# Designing an antibody Fv against an anti-sigma factor antagonist

The target, an anti-sigma factor antagonist from an unclassified Micromonospora: MPLIRVGGELAYLTAAPLRAEVDRVLADAPRAIMLDFADLHFIDSSGLGVIVHAWREGQEVDTTLRLRAVPRFLATILDITGVAALLDRPLPTTRTVGPGSQQSAATA

The starting Fv: VH: QVQLVQSGAEVKKPGSSVKVSCKASGYTSSNYYIHWVRQAPGQGLEWMGVILLGYGRADYNQRFKGRVTITADESTSTAYMELSSLRSEDTAVYYCARSPPFLFYFDYWGQGTLVTVSS VL: DIVMTQTPLSLSVTPGQPASISCRSSRSSFDLLALMLPHWYLQKPGQSPQLLIYKISNRFIGVPDRFSGSGSGTDFTLKISRVEAEDVGVYYCSQYDFETLTFGQGTKLEIK

Predicted structure:
């Protein structure tokens, strides 16, 4: 499982490198990718957009997005914006699932 | 009382630049976004970009790519929007508006700044 | 970019009668992303826009309870249960998609 460490600021000027790294890792269609936020101090809407991008693009290739070491301030932001619930939301099922799918309740 | 006060009206020639200011007061301005929205005469609203005042970095509507610069001075709680290479189509009222962190609804607006570009 | 399509573009209403304004998004917001939920504004003649409804159905502070919002997916509605003279102006919906914030074309409300 690829691990991407996200430290310092995830914001307008730093979001593009993370997005590129996410796209690069997803090109291999792993079963899952992990974002580690242990050293994250700041995030804005552009940075949040990269997390949502990783989730959406993972769905296209059946790669699960997982988060690790989420600081309290980030957990609050993910809850307020609905991103936390998005990551846990089951997909509309077609009976076909794999890594990167959001179908937590319909795994075949 | 939350207040956004903008600089006064301007008349400009094509090819020049304009810089509009938006001074925030009545709240802890460093934690809120300031957006810029314009409205041509008789037209609807068009979003130009946003800055997080305390962070000082901006994001832009790509339609204005290379022509708009949004900046901020945290010490004076003031955001700025500069539009360069002005054309007659840039004649509009330019608004600043505040949004809470991470949610893009505009709860308070400036009074608007008319920029007229005469061709 | 999202396209937000409002209908009608113009509305003439007798005072005390209801009004309904539709906003249709080119992109679904059925995801649980609060950041992408649409909002409604009123621009009274000669004034700056003001927030009416945020996140589909939440009235902003000071907005009368005759205003309500509803909708899901791509279809959203603003309703005024009894139109009053001070409700005259142009109504806009908006939506953000992490790249661009887009307004609808506006709906002009007039009193008959």
């Amino acid at each position: 499982m690829p691990l991407i460490r996200v430290g310092g600021e995830l914001a307008y000027l730093t979001a593009a490198p993370l997005r590129a790294e996410v796209d690069r890792v997803l090109a291999d269609a792993p079963r899952a990718i992990m974002l580690d936020f242990a050293d994250l101090h700041f995030i804005d809407s552009s940075g949040l957009g990269v997390i949502v991008h990783a989730w959406r693009e993972g769905q296209e290739v059946d790669t699960t997005l997982r988060l690790r070491a989420v600081p309290r301030f980030l957990a609050t932001i993910l809850d307020i914006t609905g991103v936390a619930a998005l990551l846990d939301r089951p997909l509309p099922t077609t009976r076909t699932v794999g890594p990167g799918s959001q179908q937590s309740a319909a795994t075949a | 009382q939350v207040q956004l006060v903008q600089s006064g009206a301007e008349v400009k020639k094509p090819g020049s630049s304009v810089k509009v200011s938006c001074k925030a007061s009545g709240y802890t301005s460093s934690n809120y976004y300031i957006h810029w929205v314009r409205q041509a005469p008789g037209q609807g609203l068009e979003w130009m970009g946003v800055i997080l005042l305390g962070y000082g970095r901006a994001d832009y509507n790509q339609r204005f790519k290379g022509r708009v610069t949004i900046t901020a001075d945290e010490s004076t709680s003031t955001a700025y929007m500069e539009l360069s290479s002005l054309r007659s189509e840039d004649t509009a009222v330019y608004y600043c508006a505040r949004s809470p962190p991470f949610l893009f609804y505009f709860d308070y607006w400036g009074q608007g700044t008319l920029v007229t570009v005469s061709s | 970019d999202i396209v937000m399509t409002q209908t009608p573009l113009s509305l003439s209403v007798t005072p005390g009668q209801p009004a309904s304004i539709s906003c249709r998004s080119s992109r679904s917001s059925f995801d649980l992303l609060a950041l992408m939920l649409p909002h409604w504004y009123l621009q009274k003649p000669g004034q700056s826009p003001q927030l009416l409804i945020y996140k589909i159905s939440n009235r902003f502070i000071g907005v009368p309870d005759r205003f309500s919002g509803s909708g899901s997916g791509t279809d959203f509605t603003l309703k005024i249960s009894r139109v009053e003279a001070e409700d005259v102006g142009v109504y806009y919906c908006s939506q953000y998609d992490f790249e661009t914030l887009t307004f609808g074309q506006g709906t002009k409300l007039e009193i008959k």

The site combines a largely nonpolar helical surface, including Leu48, Val52, Ile77, Ile80, Thr81 and Leu86, with a more polar side around Glu9, Asp44, Ser45 and Ser46. Binder residues always carry VH or VL, and all others are the target's. Numbering is sequential along each chain.

All structures and outcomes here are computed, so real binding may differ. Each design is compared with its parent, the best design up to that point.

## 1. What does VL L32I do?

Predicted affinity rises, and this design becomes the parent. In CDR-L1, VL Leu32 touches Ala85 and Arg89, whereas isoleucine touches Ala85 and Leu86. Its earlier branch point may suit this nonpolar patch. VL Phe30 also gains Leu86 and VH Tyr60 gains Tyr12, although VL Leu33 loses Val52.

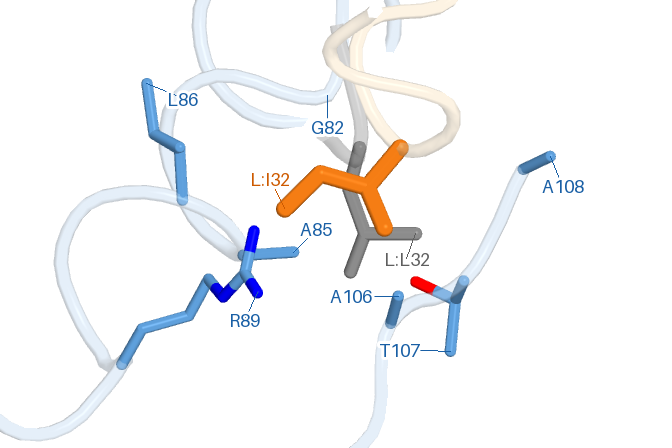
VL L32I near Ala85, Leu86 and Arg89, with the old side chain gray, the new one orange and target residues blue. Only one of the repeated predictions is pictured each time, with dashes for its possible hydrogen bonds; the text counts only contacts that most of the models share.

## 2. How does VH F104H / VL M36L fare?

This design is predicted to bind far more tightly, and both substitutions carry forward. In CDR-H3, VH Phe104 only grazes Ser45, while histidine hydrogen-bonds to it, plausibly a better match for a hydroxyl. VL position 36 makes no lasting target contact with either side chain. VL Leu33 regains Val52, while hydrogen bonds from VH Asp59 to Ser46 and VL Tyr96 to Ser45 disappear. Neither substitution can be credited alone.

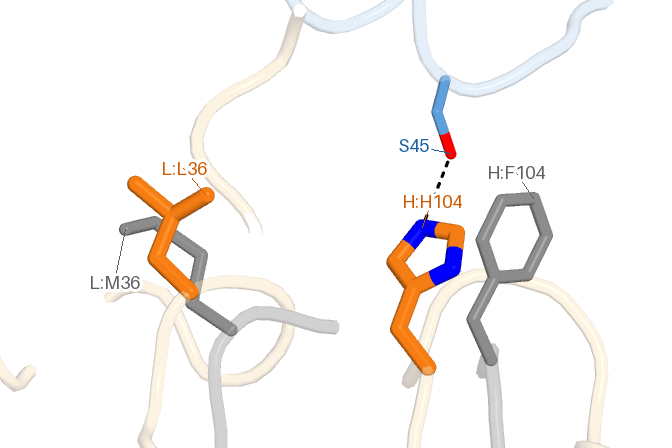
VH F104H / VL M36L, with target Ser45.

## 3. What follows from VH L103F?

The substitution is computed to be favorable and joins the parent. VH Leu103 in CDR-H3 hardly reaches Ile80, but phenylalanine rests against both Ile80 and Thr81. The broader ring probably covers more of this helix. VH Gln62 also gains a hydrogen bond to Tyr12.

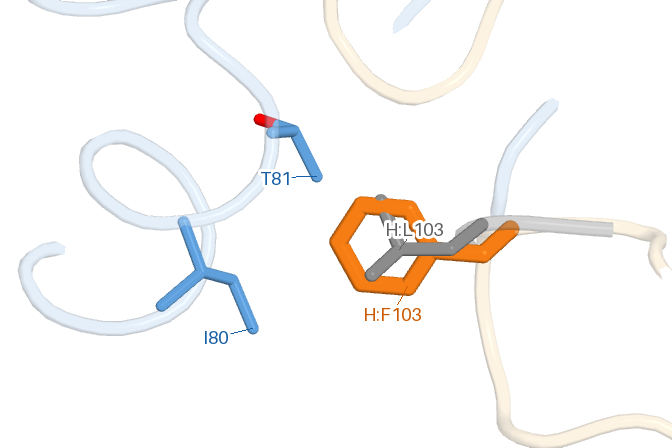
VH L103F beside Ile80 and Thr81.

## 4. What happens with VH H104F / VL I32L?

Predicted affinity falls sharply, so the parent stays. Both positions return to their starting residues. VL Leu32 loses the isoleucine's hold on Ala85 and Leu86, and VL Phe30 leaves Leu86 too. At VH 104 both side chains only brush Ser45, so the histidine's earlier hydrogen bond is not a constant feature. VL Tyr96 regains its bond to Ser45, but weaker CDR-L1 packing may contribute to the drop.

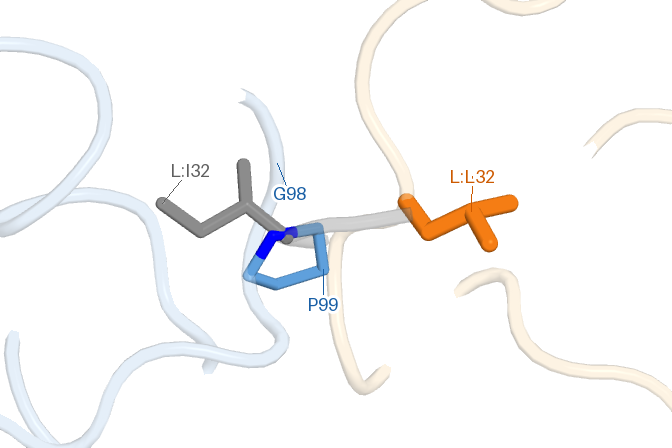
VL I32L with target Gly98 and Pro99, the old binder overlaid on the new pose.

## 5. What is the effect of VH F103A?

This design is predicted to bind more weakly and is set aside. A methyl group cannot reach Ile80 and Thr81 as the ring does, which suggests that this packing matters. VH Gln62 also loses its bond to Tyr12, while VL Phe30 picks up Arg56.

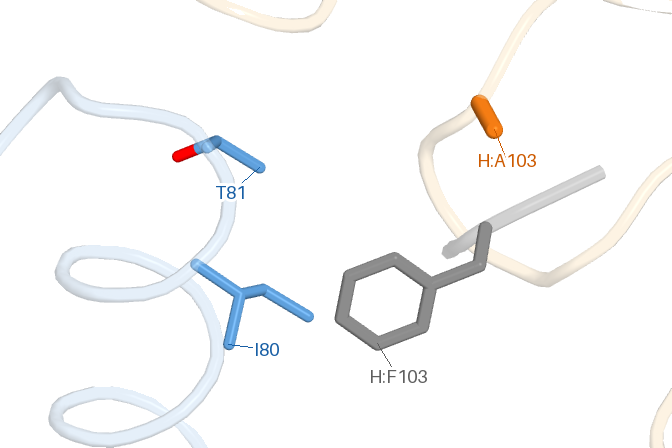
VH F103A beside Ile80 and Thr81.

## 6. How does VL Y96S compare?

The substitution is predicted to be harmful and is dropped. VL Tyr96 in CDR-L3 lies against Ser45, whereas the short serine makes no stable contact. VL Phe98 gains packing and a backbone hydrogen bond to Ser45, apparently too little to replace the ring. The bond from VH Gln62 to Tyr12 is also lost.

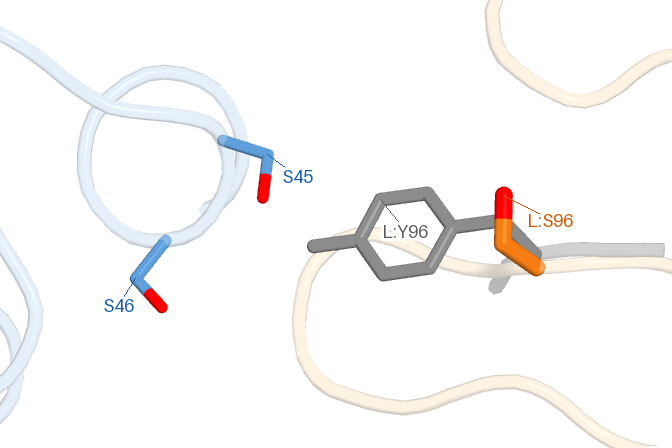
VL Y96S near Ser45 and Ser46.

## 7. What does VH Y55W change?

Predicted affinity holds about level, and the parent stays. VH Tyr55 in CDR-H2 hydrogen-bonds to Glu9 and packs against Glu9 and Phe42. Tryptophan keeps only Phe42, so the bond to Glu9 seems dispensable here.

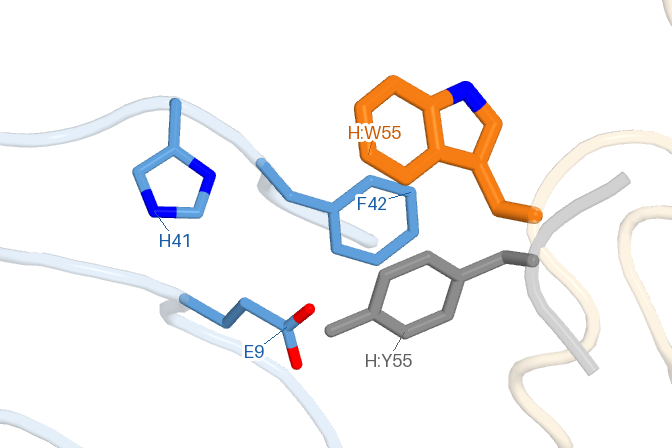
VH Y55W near Glu9, His41 and Phe42.

## 8. What comes of VL F30Y / F98N?

The pair is computed to be strongly unfavorable and is discarded. In the parent, VL Phe30 covers Trp55, Leu86 and Leu91, and VL Phe98 covers Leu48, Gly49 and Val52. The variant cannot be placed reliably on the target, so its contacts are unknown. Adding polar groups at two nonpolar patches is a plausible cause, but their shares cannot be separated.

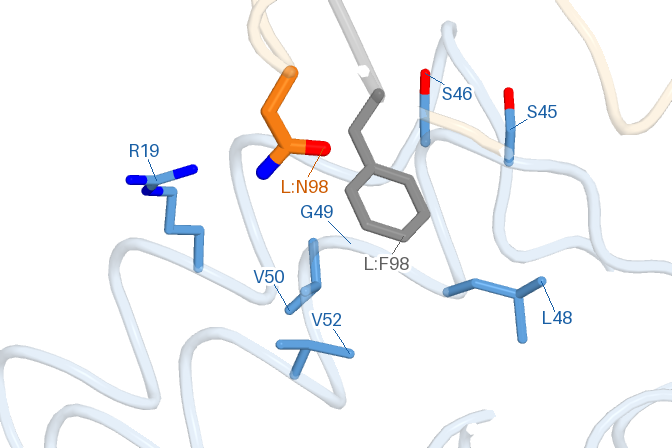
VL F98N near Leu48, Gly49 and Val52.

## 9. How does VL I32L / L35F fare?

Predicted affinity falls, leaving the parent in place. VL Leu32 trades Ala85 and Leu86 for Arg89. In the same loop, VL Phe35 keeps the leucine's contact with Thr81 and adds Leu48. Meanwhile VL Phe98 loses Leu48, VH Phe103 loses Thr81, and VL Phe30 exchanges Leu86 for Arg56. This design alone cannot show which substitution is responsible.

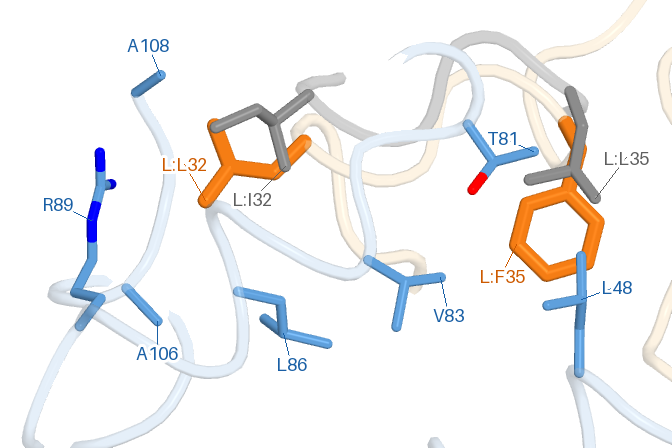
VL I32L / L35F near Leu48, Thr81, Leu86 and Arg89.

## 10. What happens with VH P101R?

The design is predicted to bind more weakly and is not kept. VH Pro101 has no persistent target contact, while arginine hydrogen-bonds to the Ile43 backbone, and VL Leu33 gains Gly82. These gains do not explain the result. Proline may help by restraining the shape of CDR-H3.

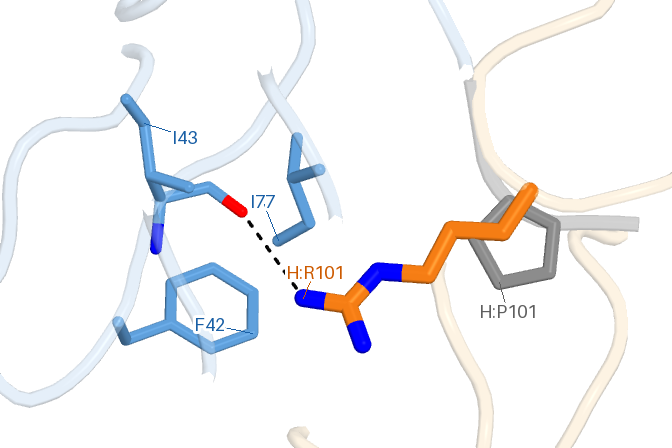
VH P101R near Phe42, Ile43 and Ile77.

## 11. What does VL L35F do alone?

It is predicted to be harmless but brings no clear gain, so the parent stays. VL Phe35 again adds Leu48 to its Thr81 contact as VL Phe98 loses Leu48, apparently an even trade. VL Phe30 again exchanges Leu86 for Arg56. This points to VL I32L as the cost in design 9.

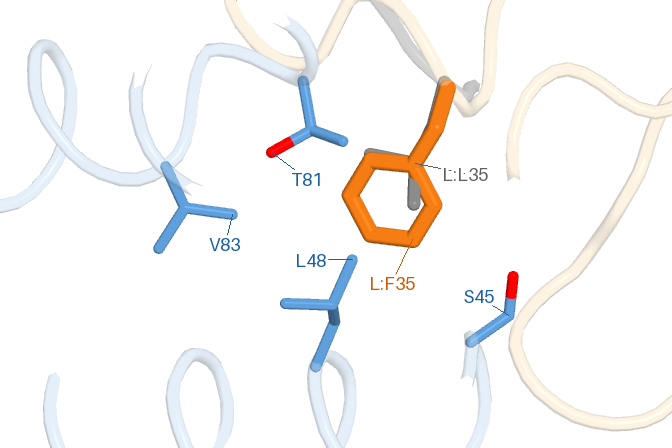
VL L35F near Leu48 and Thr81.

## 12. What is the effect of VL L33I?

Predicted affinity falls, and the leucine is retained. VL Leu33 in CDR-L1 touches Val52, Val83 and Leu86, but isoleucine misses Val83. Branching near the backbone seems to fit this position less well than its neighbor. VL Phe30 also trades Leu86 for Arg56, and VH Gln62 loses Tyr12.

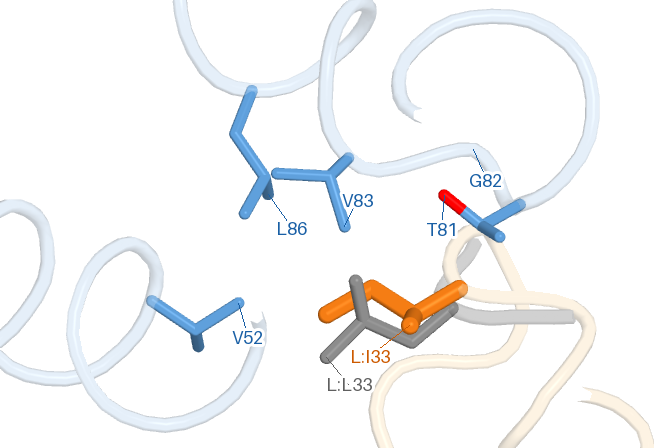
VL L33I near Val52, Val83 and Leu86, the old binder overlaid on the new pose.

## 13. How does VH Y55R compare?

The substitution is computed to be roughly neutral and is not adopted. Arginine replaces the tyrosine's hydrogen bond to Glu9 with a salt bridge and still lies against Phe42, while VH Gln62 loses Tyr12. All three side chains tried here touch Phe42, which may matter more than how they meet Glu9.

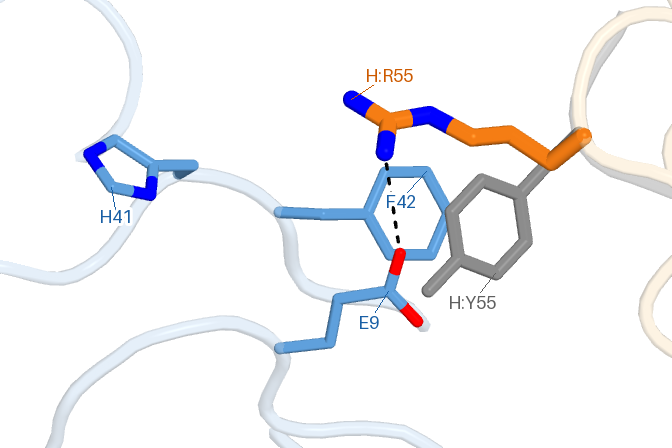
VH Y55R near Glu9, His41 and Phe42.

## 14. What follows from VH D59Q / F103L?

This design is predicted to bind more weakly, and the parent stands. In CDR-H2, VH Gln59 keeps the aspartate's Tyr12 packing and its hydrogen bond to Ser46, present again in this parent, while removing a negative charge near Asp44. VH Leu103 loses Thr81 and only skims Ile80, and VH Tyr60 loses Tyr12. Design 3 suggests that losing the ring could account for the decline, leaving the glutamine's own effect unknown.

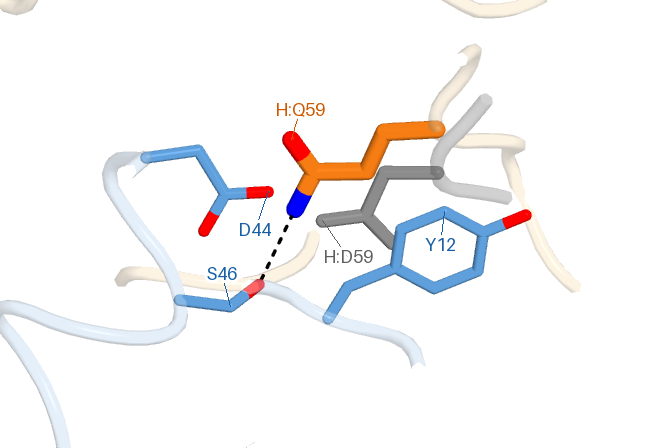
VH D59Q near Tyr12, Asp44 and Ser46.

## 15. What does VH A58M / H104T change?

Predicted affinity barely moves, so neither substitution is kept. At VH 58 in CDR-H2, both side chains merely graze Tyr12. VH Thr104 gives up the histidine's faint touch on Ser45, suggesting that histidine is not essential. Elsewhere VH Arg57 gains Phe42 and VH Asp59 no longer sits near Asp44, while VH Tyr55 loses its Glu9 packing and VH Gln62 its Tyr12 bond.

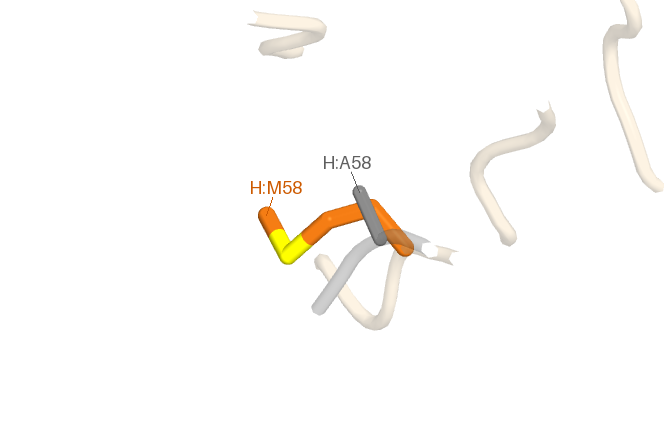
VH A58M, with no target residue near enough to draw.

## 16. What comes of VH F102Y / F103W?

The pair is predicted to be very harmful and is dropped. VH Phe102 in CDR-H3 touches Ile43, Asp44, Ser45, Leu48, Ile77 and Thr81. Tyrosine adds a hydrogen bond to the Ile43 backbone but loses Ser45 and Thr81, while VH Trp103 keeps Ile80 and Thr81. The binder shifts, and VH Tyr60 and VH Gln62 both leave Tyr12. The larger side chains may crowd the site, though neither is tested alone.

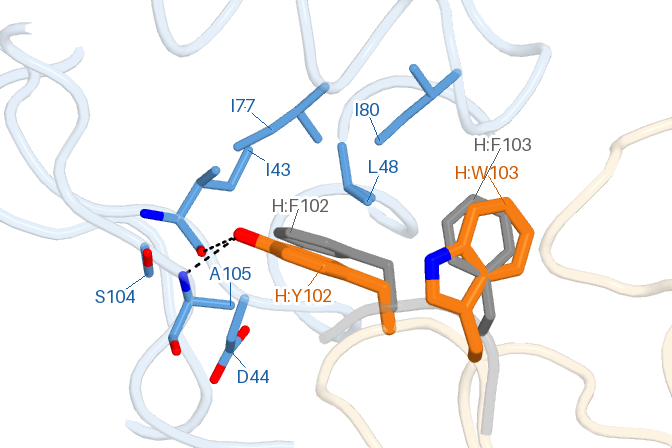
VH F102Y / F103W near Ile43, Asp44, Leu48, Ile77 and Ile80.

## 17. How does VL I32F fare?

The substitution is computed to be unfavorable, and isoleucine stays. VL Phe32 keeps Leu86 but loses Ala85. Like leucine, it fails to touch both, suggesting that shape counts for more than nonpolar bulk here.

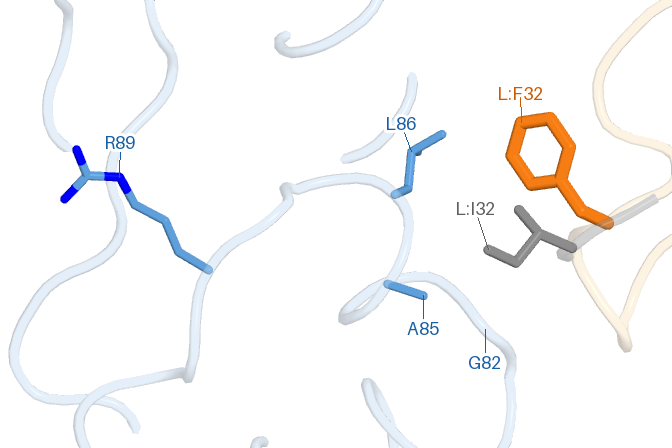
VL I32F near Ala85, Leu86 and Arg89.

## What does this target want from a binder?

Design 3 is the best overall, carrying VH L103F / F104H and VL L32I / M36L: VH: QVQLVQSGAEVKKPGSSVKVSCKASGYTSSNYYIHWVRQAPGQGLEWMGVILLGYGRADYNQRFKGRVTITADESTSTAYMELSSLRSEDTAVYYCARSPPFFHYFDYWGQGTLVTVSS VL: DIVMTQTPLSLSVTPGQPASISCRSSRSSFDILALLLPHWYLQKPGQSPQLLIYKISNRFIGVPDRFSGSGSGTDFTLKISRVEAEDVGVYYCSQYDFETLTFGQGTKLEIK

It is predicted to bind far more tightly than the starting Fv, with moderate confidence in the modelled interface.

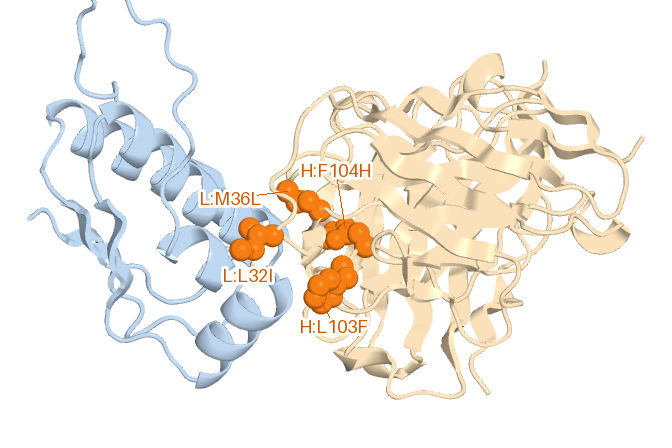
The final complex, with the target pale blue, the binder pale orange and side chains that differ from the start as orange spheres.

The predictions favor closely fitted nonpolar side chains on the target's helices. In CDR-L1, that means isoleucine at VL 32 against Ala85 and Leu86, and leucine at VL 33 against Val52, Val83 and Leu86. They also favor phenylalanine at VH 103 over Ile80 and Thr81, tyrosine at VL 96 against Ser45, and proline at VH 101. Phenylalanines at VH 102, VL 30 and VL 98 make broad contacts and look worth keeping, although each is varied only in a pair.

VH 55 accepts tyrosine, tryptophan or arginine beside Phe42, and VL 35 accepts leucine or phenylalanine. A polar residue at VH 104 appears suitable, though that evidence also comes only from pairs.

The predictions argue against shrinking VH 103 or VL 96, enlarging VH 102 and VH 103 together, or making VL 30 and VL 98 more polar together. They also caution against counting on an added hydrogen bond or salt bridge, since neither reliably raises predicted affinity here.